# Tuning an antibody against TusB

Our target was TusB, a subunit of a sulfurtransferase complex from Shewanella. The site was a patch of strands, loops and neighboring helices, rich in glutamine, and the binder was an antibody Fv.

Here is the target: MILHHIQTSATSDNALSTCLRYIQAADSILLADDAINALLYQHLRQQLMQYQVFVLQDDVQARGLQEKIDSLSQVQVTIIDYNEFVAQSLQHSKVITW

And here is the starting antibody: VH: QVQLQESGPGLVKPSETLSLTCTVSGFKVGSNIGHWVRQAPGKGLEWLGVIRPKGRTLYNTPFTSRLTISVDTSKNQFSLKLSSVTAADTAVYYCARSDRNYFDHWGQGTLVTVSS VL: EIVLTQSPDFQSVTPKEKVTITCRASQSVLKELHWYQQKPDQSPKLLIKHASELASGIPSRFSGSGSGTDFTLTINSLEAEDAATYYCQQYLNFRATFGQGTKLEIK

Modelled complex:
């Protein structure tokens, strides 16, 4: 069970798309920094709804996305703080940053 | 108006395959997360497994060798097959949808009795 | 597997009393702990989502609290219709588990 850490926008590189080629059904995704913008695109949400997705609270607040993310449905997204991120990293067998 | 309804035989003989269908309305099964949960008489809720978009499944560990969950997008249905049943598989079977990590809609449940 | 252990298994209660039911997770489930009510011969009904958020149409006498591993469902001023079995549930990483249930009966 791997936690996949994505930090860049899906429009700026292939980090998310490459991660999705290798991710396994029991793995989780952490969207951090500009990567959280992936949730704004329907075609990316459709791919992401297959996985548990975490987003960092500070990154959500910095981008003004709290209300938008709270309104999303049919996606397994959970907003977490840094302490909860550390706890999730320890529960997974490894973390891979893409 | 999301609705889920279980259907299938209420009686199954030992060693045979229990087969149930969940018919969904109000949303498409291909873009939703579906579950099967059962409850033996007088017992608690037992999660059996999940089916996600693109037919991705995950089964509760005791059932991995006997359980198959599948989807039929043309009929807007997902299904459960449990092979080699015994009296211990007698239960009310529920289908459910999850969203945001909780089960937001449940079927009414269907009793399946395993008896000769 | 994340095991959810409820306490108590059974409680006989008097109307108007405050009732507390606990759920302990074998590892952190963050705030992703949900509570359901099930009356005889009915499907489970969502009461509390995300540890403390009241589901639509649920009376305000129900409340939830906790995070991580320790969670509580509280019923203030129990009413006769609250006789039911209560379950906690988590669903992290697409693998769901339920607590064993807590049955409440009215004296």
């Amino acid at each position: 069970m791997i936690l996949h850490h994505i930090q860049t926008s899906a429009t700026s590189d292939n980090a998310l798309s490459t991660c999705l080629r290798y991710i396994q059904a029991a793995d989780s995704i952490l969207l951090a920094d500009d990567a959280i913008n992936a949730l704004l695109y329907q075609h990316l949400r459709q791919q992401l709804m297959q996985y548990q997705v975490f987003v960092l609270q500070d990154d959500v607040q910095a981008r003004g996305l709290q209300e938008k993310i709270d309104s999303l449905s049919q996606v397994q997204v959970t907003i977490i703080d840094y302490n909860e991120f550390v706890a999730q990293s320890l529960q997974h067998s490894k973390v891979i940053t893409w | 108006q999301v609705q889920l309804q279980e259907s299938g035989p209420g009686l199954v003989k030992p060693s045979e395959t229990l087969s149930l269908t969940c018919t969904v309305s109000g949303f498409k099964v291909g873009s939703n997360i579906g579950h099967w949960v059962r409850q033996a008489p007088g017992k608690g809720l037992e999660w059996l497994g999940v089916i996600r978009p693109k037919g991705r499944t995950l089964y509760n560990t005791p059932f991995t060798s006997r359980l198959t969950i599948s989807v039929d997008t043309s009929k807007n249905q997902f299904s459960l097959k449990l092979s080699s049943v015994t009296a211990a598989d007698t239960a009310v079977y529920y289908c459910a949808r999850s969203d945001r990590n909780y089960f937001d809609h449940w079927g009414q449940g269907t009793l399946v009795t395993v008896s000769s | 597997e994340i095991v959810l252990t409820q306490s108590p298994d059974f409680q006989s209660v008097t109307p108007k009393e405050k009732v507390t039911i606990t759920c302990r997770a074998s590892q952190s489930v963050l705030k992703e702990l949900h509570w359901y009510q099930q009356k005889p011969d009915q499907s489970p009904k969502l009461l509390i989502k995300h540890a403390s958020e009241l589901a639509s149409g649920i009376p305000s006498r129900f409340s939830g609290s906790g995070s991580g591993t320790d969670f509580t469902l509280t019923i203030n001023s129990l009413e006769a219709e609250d006789a039911a079995t209560y379950y906690c549930q988590q669903y992290l990483n697409f693998r769901a588990t339920f607590g064993q249930g807590t049955k409440l009966e009215i004296k």

Keep in mind that every structure and every effect on binding came from computation, with nothing measured at the bench. I'll mark heavy-chain residues H: and light-chain residues L:, and leave target residues unprefixed, numbering each chain sequentially. Each mutant was compared with the parent sequence, meaning the best design up to that point.

## The heavy-chain loops

Let's begin in CDR-H3 with H:R97E, at an arginine that only grazed Q74. The mutant scored level with the parent sequence and was set aside. The glutamate made no lasting target contact, suggesting that this position was too peripheral for a charge reversal to matter.

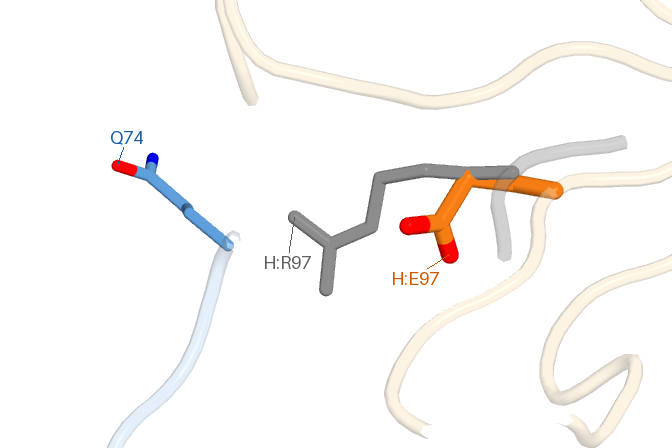
H:R97E is shown near Q74, with the old side chain gray, the new one orange and target residues blue. Here and below, any dashes link polar atoms that lie close in one sampled model; only those that persist from model to model count as bonds in the text.

H:N101H replaced an asparagine that hydrogen-bonded to T78 and, through its backbone, to Q76. This was predicted to be neutral, and the asparagine stayed. Histidine kept both bonds and leaned against Q76, apparently doing much the same job.

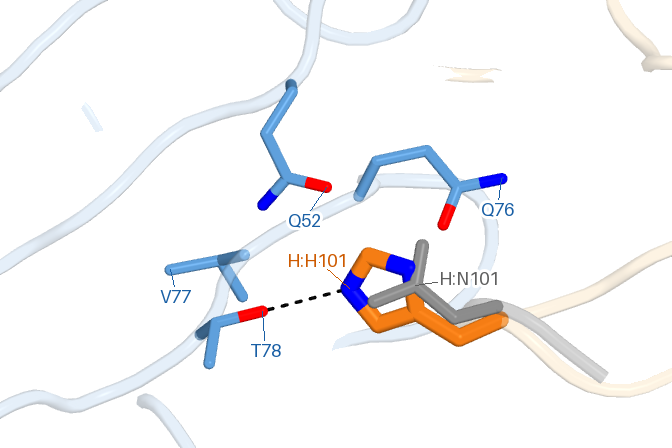
H:N101H appears with Q52, Q76, V77 and T78.

In CDR-H1, H:I33L changed an isoleucine that rested on Q76. The ranking hardly moved, so the parent sequence stood. Leucine rested on the same glutamine, and either branching pattern seemed to fit.

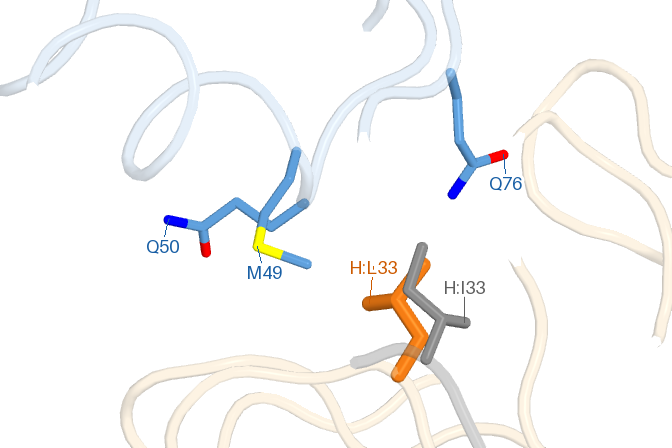
H:I33L is drawn with M49, Q50 and Q76.

Now consider H:R100F in CDR-H3. The arginine lay against V77 and hydrogen-bonded to that residue's backbone, while its own backbone bonded to Q76. The mutant scored far below the parent sequence and was dropped. It gave no reliable binding geometry, but a likely reason was that phenylalanine lacks arginine's reach and cannot donate side-chain hydrogen bonds to backbone carbonyls.

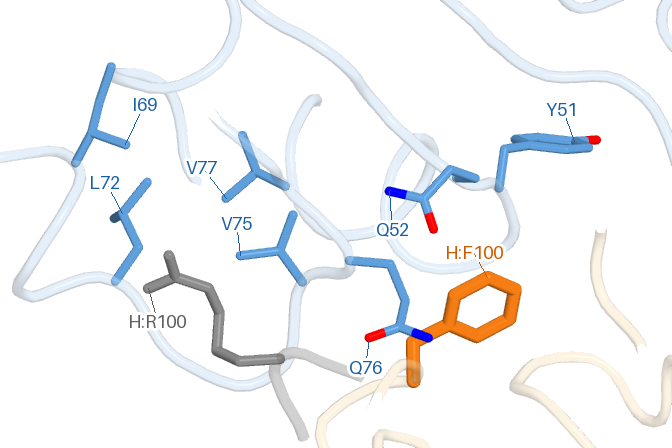
H:R100F is overlaid on the parent sequence's pose, among I69, L72, V75, Q76 and V77.

Over in CDR-H2, H:K54L replaced a lysine that just brushed Q50. The two designs ranked about equally, and the lysine remained. Leucine did settle against Q50, but covering a little more of a polar side chain was probably worth little.

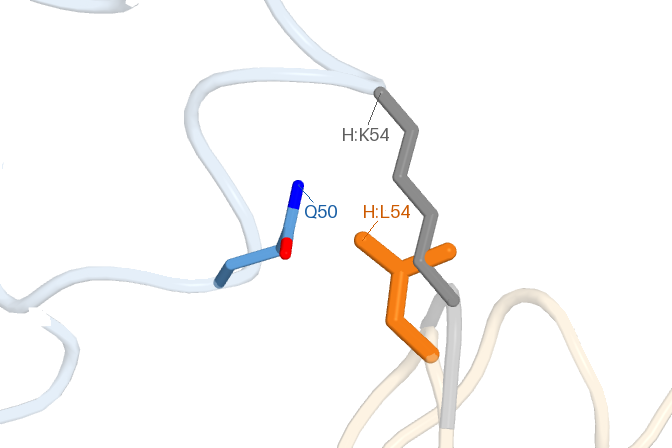
H:K54L is shown beside Q50.

What about H:N32D, where the CDR-H1 asparagine hydrogen-bonded to Q74? That mutation was predicted to be deleterious and was not kept. The complex was too uncertain for its contacts to be read. Aspartate has nearly the same shape as asparagine, so I would suspect the added negative charge.

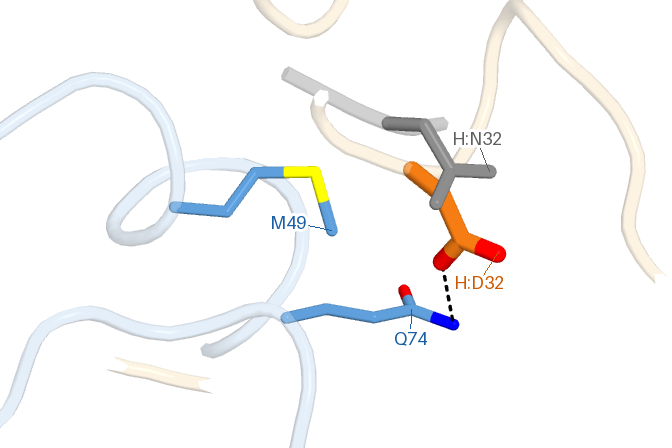
H:N32D appears with M49 and Q74.

H:N101T returned to the asparagine that bonded to Q76 and T78. It scored on a par with the parent sequence, which stayed in place. Threonine gave up both bonds and simply sat against Q76, while H:R52 found bonds to Q76 and the M49 backbone and lost one to A25. That rearrangement may have compensated.

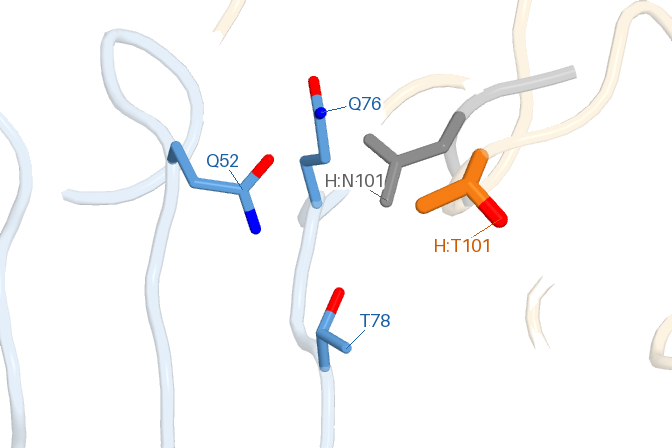
H:N101T is drawn with Q52, Q76 and T78.

H:F27S removed a CDR-H1 ring that had no consistent contact with the target. The predicted effect was neutral, and phenylalanine was retained. Serine only skimmed Q74. Notice that the bond from H:N32 to Q74 disappeared here, which suggested that it was dispensable.

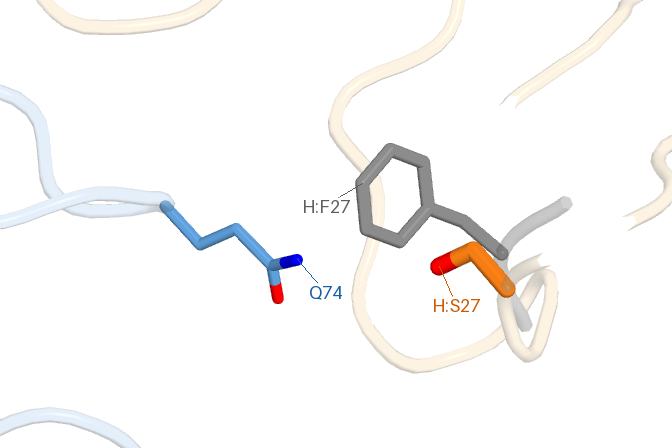
H:F27S is shown near Q74.

## CDR-L1

On the light chain, L:E32T shortened a glutamate that both pressed against T78 and hydrogen-bonded to it. The mutant ranked lower, so glutamate stayed. No dependable model of the complex emerged, but threonine was plausibly too short to reach the T78 hydroxyl, and it lacked the strongly accepting carboxylate.

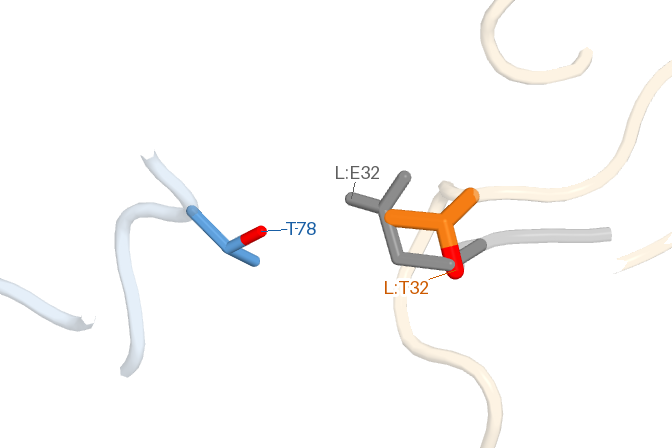
L:E32T is pictured with T78.

L:S28A took the hydroxyl from a serine in glancing contact with the target's Q91. It scored about the same as the parent sequence and was left behind. Alanine touched Q91 just as lightly, so the hydroxyl had probably contributed little. The bond from H:N32 to Q74 again vanished without evident cost.

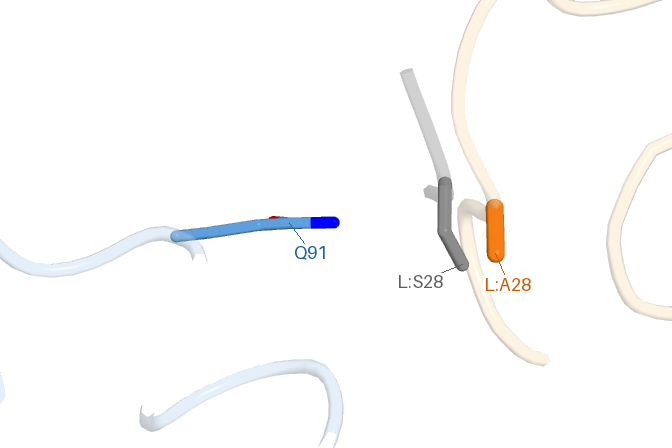
L:S28A is shown beside the target's Q91.

## CDR-H2 and the target backbone

H:R52K exchanged one positive residue for another. The arginine lay on Q50 and hydrogen-bonded to the backbones of A25 and Q50. This mutant scored far above the parent sequence and took its place.

Lysine made the same contacts. Elsewhere, H:N101 switched a hydrogen bond from T78 to Q52, L:N93 came to rest on Q52, H:I33 left Q76, and H:R56 lost its bond to Q50. Perhaps the smaller charged tip let the loops settle differently, but the contacts alone did not explain so large a gain.

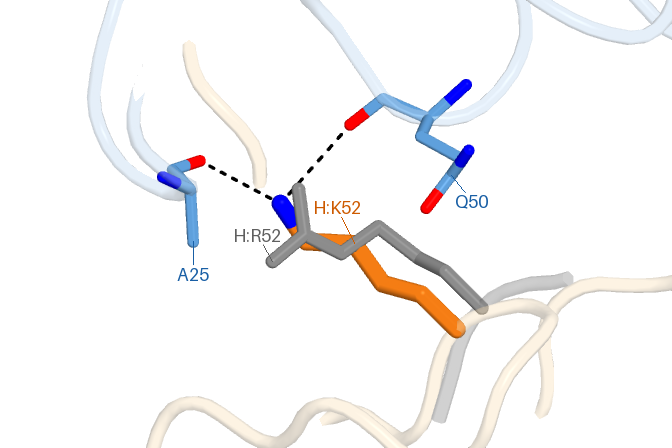
H:R52K is drawn with A25 and Q50.

## CDR-L3

With H:K52 in place, L:N93F replaced an asparagine that hydrogen-bonded to the target's S28, rested on Q52 and bonded to Q52 through its own backbone. The mutation was predicted to be beneficial and was carried forward.

Phenylalanine lost the S28 bond, kept both Q52 contacts and added packing against F54. Contacts also shifted across the heavy chain, where H:K52 let go of A25 and H:R100 let go of V77. The likeliest source of the gain was the meeting of two aromatic rings, which can bury nonpolar surface within an otherwise polar site.

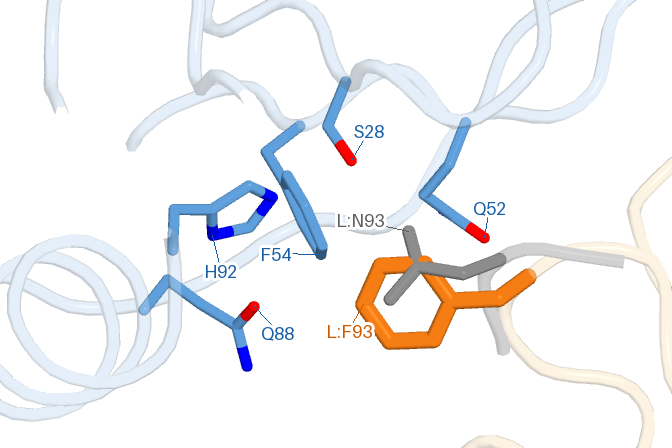
L:N93F appears among the target's S28, Q52, F54, Q88 and H92.

Two residues away, L:Y91N changed a tyrosine that lay against Q76 and bonded to it through the main chain. The mutant ranked higher and became the parent sequence. Asparagine preserved the backbone bond without the packing. Meanwhile H:R100 regained V77 and H:R56 regained its Q50 bond, while H:N101 lost bonds to Q76 and V77. Removing the bulky ring may have given the neighboring loops room to seat themselves.

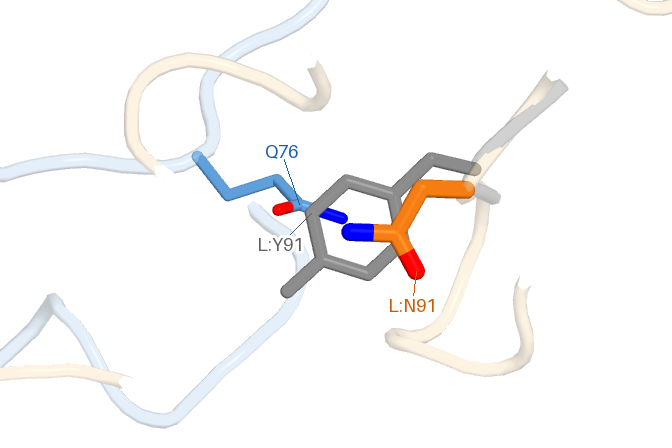
L:Y91N is shown with Q76.

Next door, L:L92D altered a leucine that made only faint contact with Q52, Q76 and T78. It was predicted to be strongly deleterious and was discarded. The antibody could not be placed with confidence, and those faint contacts offered little explanation. Leucine may have supported the loop's shape, or aspartate may have put a charge where water could not easily reach.

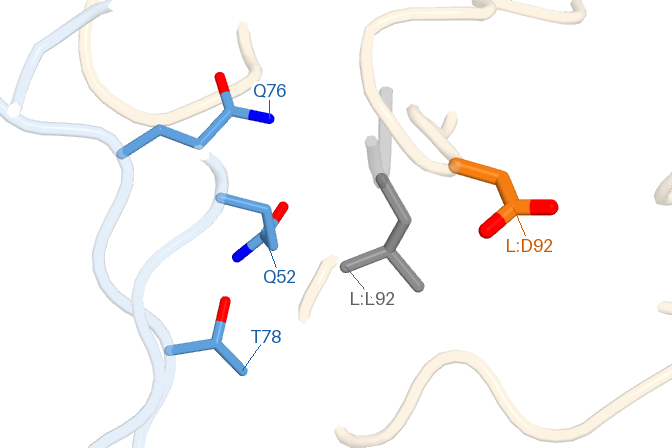
L:L92D is overlaid on the parent sequence's pose, near Q52, Q76 and T78.

L:N91D turned the newly installed asparagine, with its backbone bond to Q76, into an acid. The mutant scored below the parent sequence, so asparagine stayed. The bond survived, and H:N101 gained packing on Q76, so lost contacts were no explanation. Since both uncharged residues seen here, tyrosine and asparagine, made that same bond, I would suspect a cost of partly burying the charge.

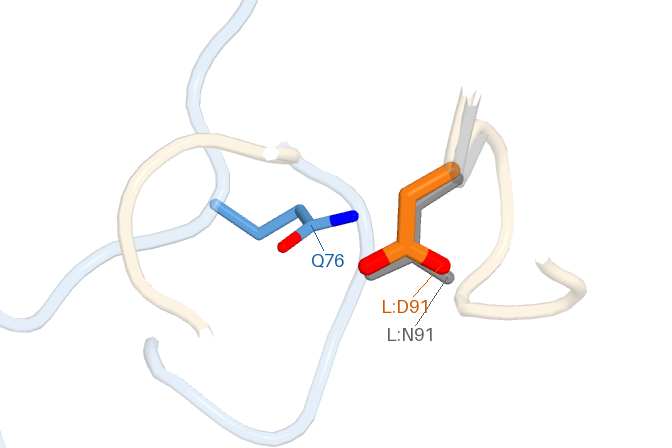
L:N91D is pictured beside Q76.

## CDR-H2 beside Q50 and Y51

H:R56T replaced an arginine that hydrogen-bonded to Q50 and Y51. The ranking was essentially unchanged, and the parent sequence was kept. Threonine lost those bonds but nestled against A25, while H:K54 settled onto Q50. The new packing may have offset the loss, or water may have replaced the bonds at little cost.

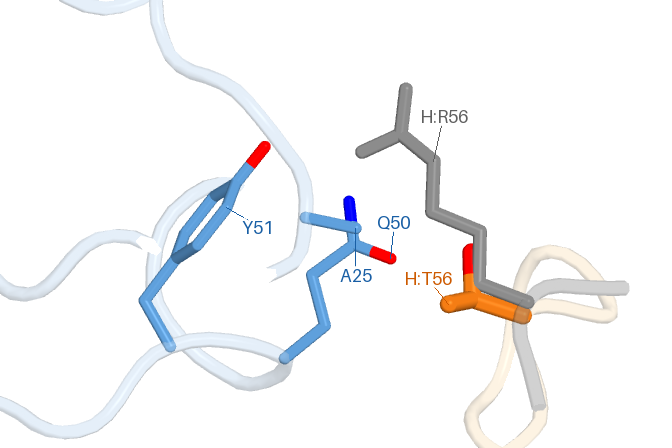
H:R56T is drawn with A25, Q50 and Y51.

## The interface as a whole

The best design was H:R52K + L:Y91N + L:N93F. It ranked far higher than the starting antibody, and its interface was predicted with confidence.

Here is its sequence: VH: QVQLQESGPGLVKPSETLSLTCTVSGFKVGSNIGHWVRQAPGKGLEWLGVIKPKGRTLYNTPFTSRLTISVDTSKNQFSLKLSSVTAADTAVYYCARSDRNYFDHWGQGTLVTVSS VL: EIVLTQSPDFQSVTPKEKVTITCRASQSVLKELHWYQQKPDQSPKLLIKHASELASGIPSRFSGSGSGTDFTLTINSLEAEDAATYYCQQNLFFRATFGQGTKLEIK

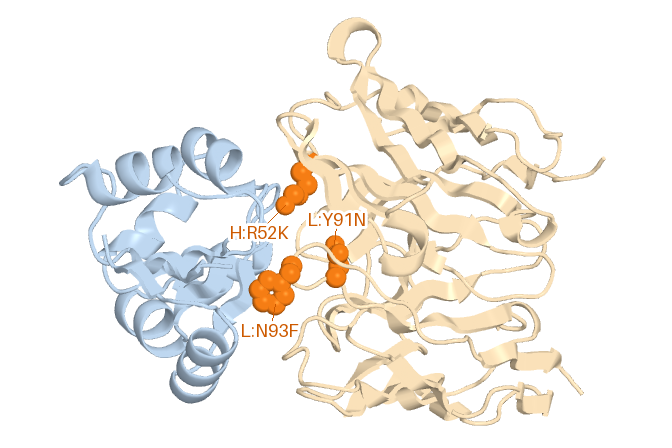
The whole final complex shows the target in pale blue and the binder in pale orange, with side chains that differ from the start as orange spheres.

So what did this target want? On the heavy chain, the predictions favored long, positive side chains that could donate hydrogen bonds to its backbone. Lysine was preferred to arginine at H:52, against Q50. Arginine suited H:100, where in the best design it reached the backbones of I69, D70, L72 and V77.

On the light chain, they favored glutamate at L:32 to meet T78, a small uncharged amide at L:91 beside Q76, leucine at L:92, and an aromatic ring at L:93 against Q52, F54 and H92. H:P53, H:D99, L:L30 and L:F94 also formed part of the modelled interface, although no mutant tested them.

Some visible hydrogen bonds seemed to matter little, since H:R56 and H:N101 could each become threonine with a neutral result. The changes to avoid, according to the predictions, were trading H:R100 for phenylalanine, shortening L:E32 to threonine, and placing aspartate at H:32, L:91 or especially L:92.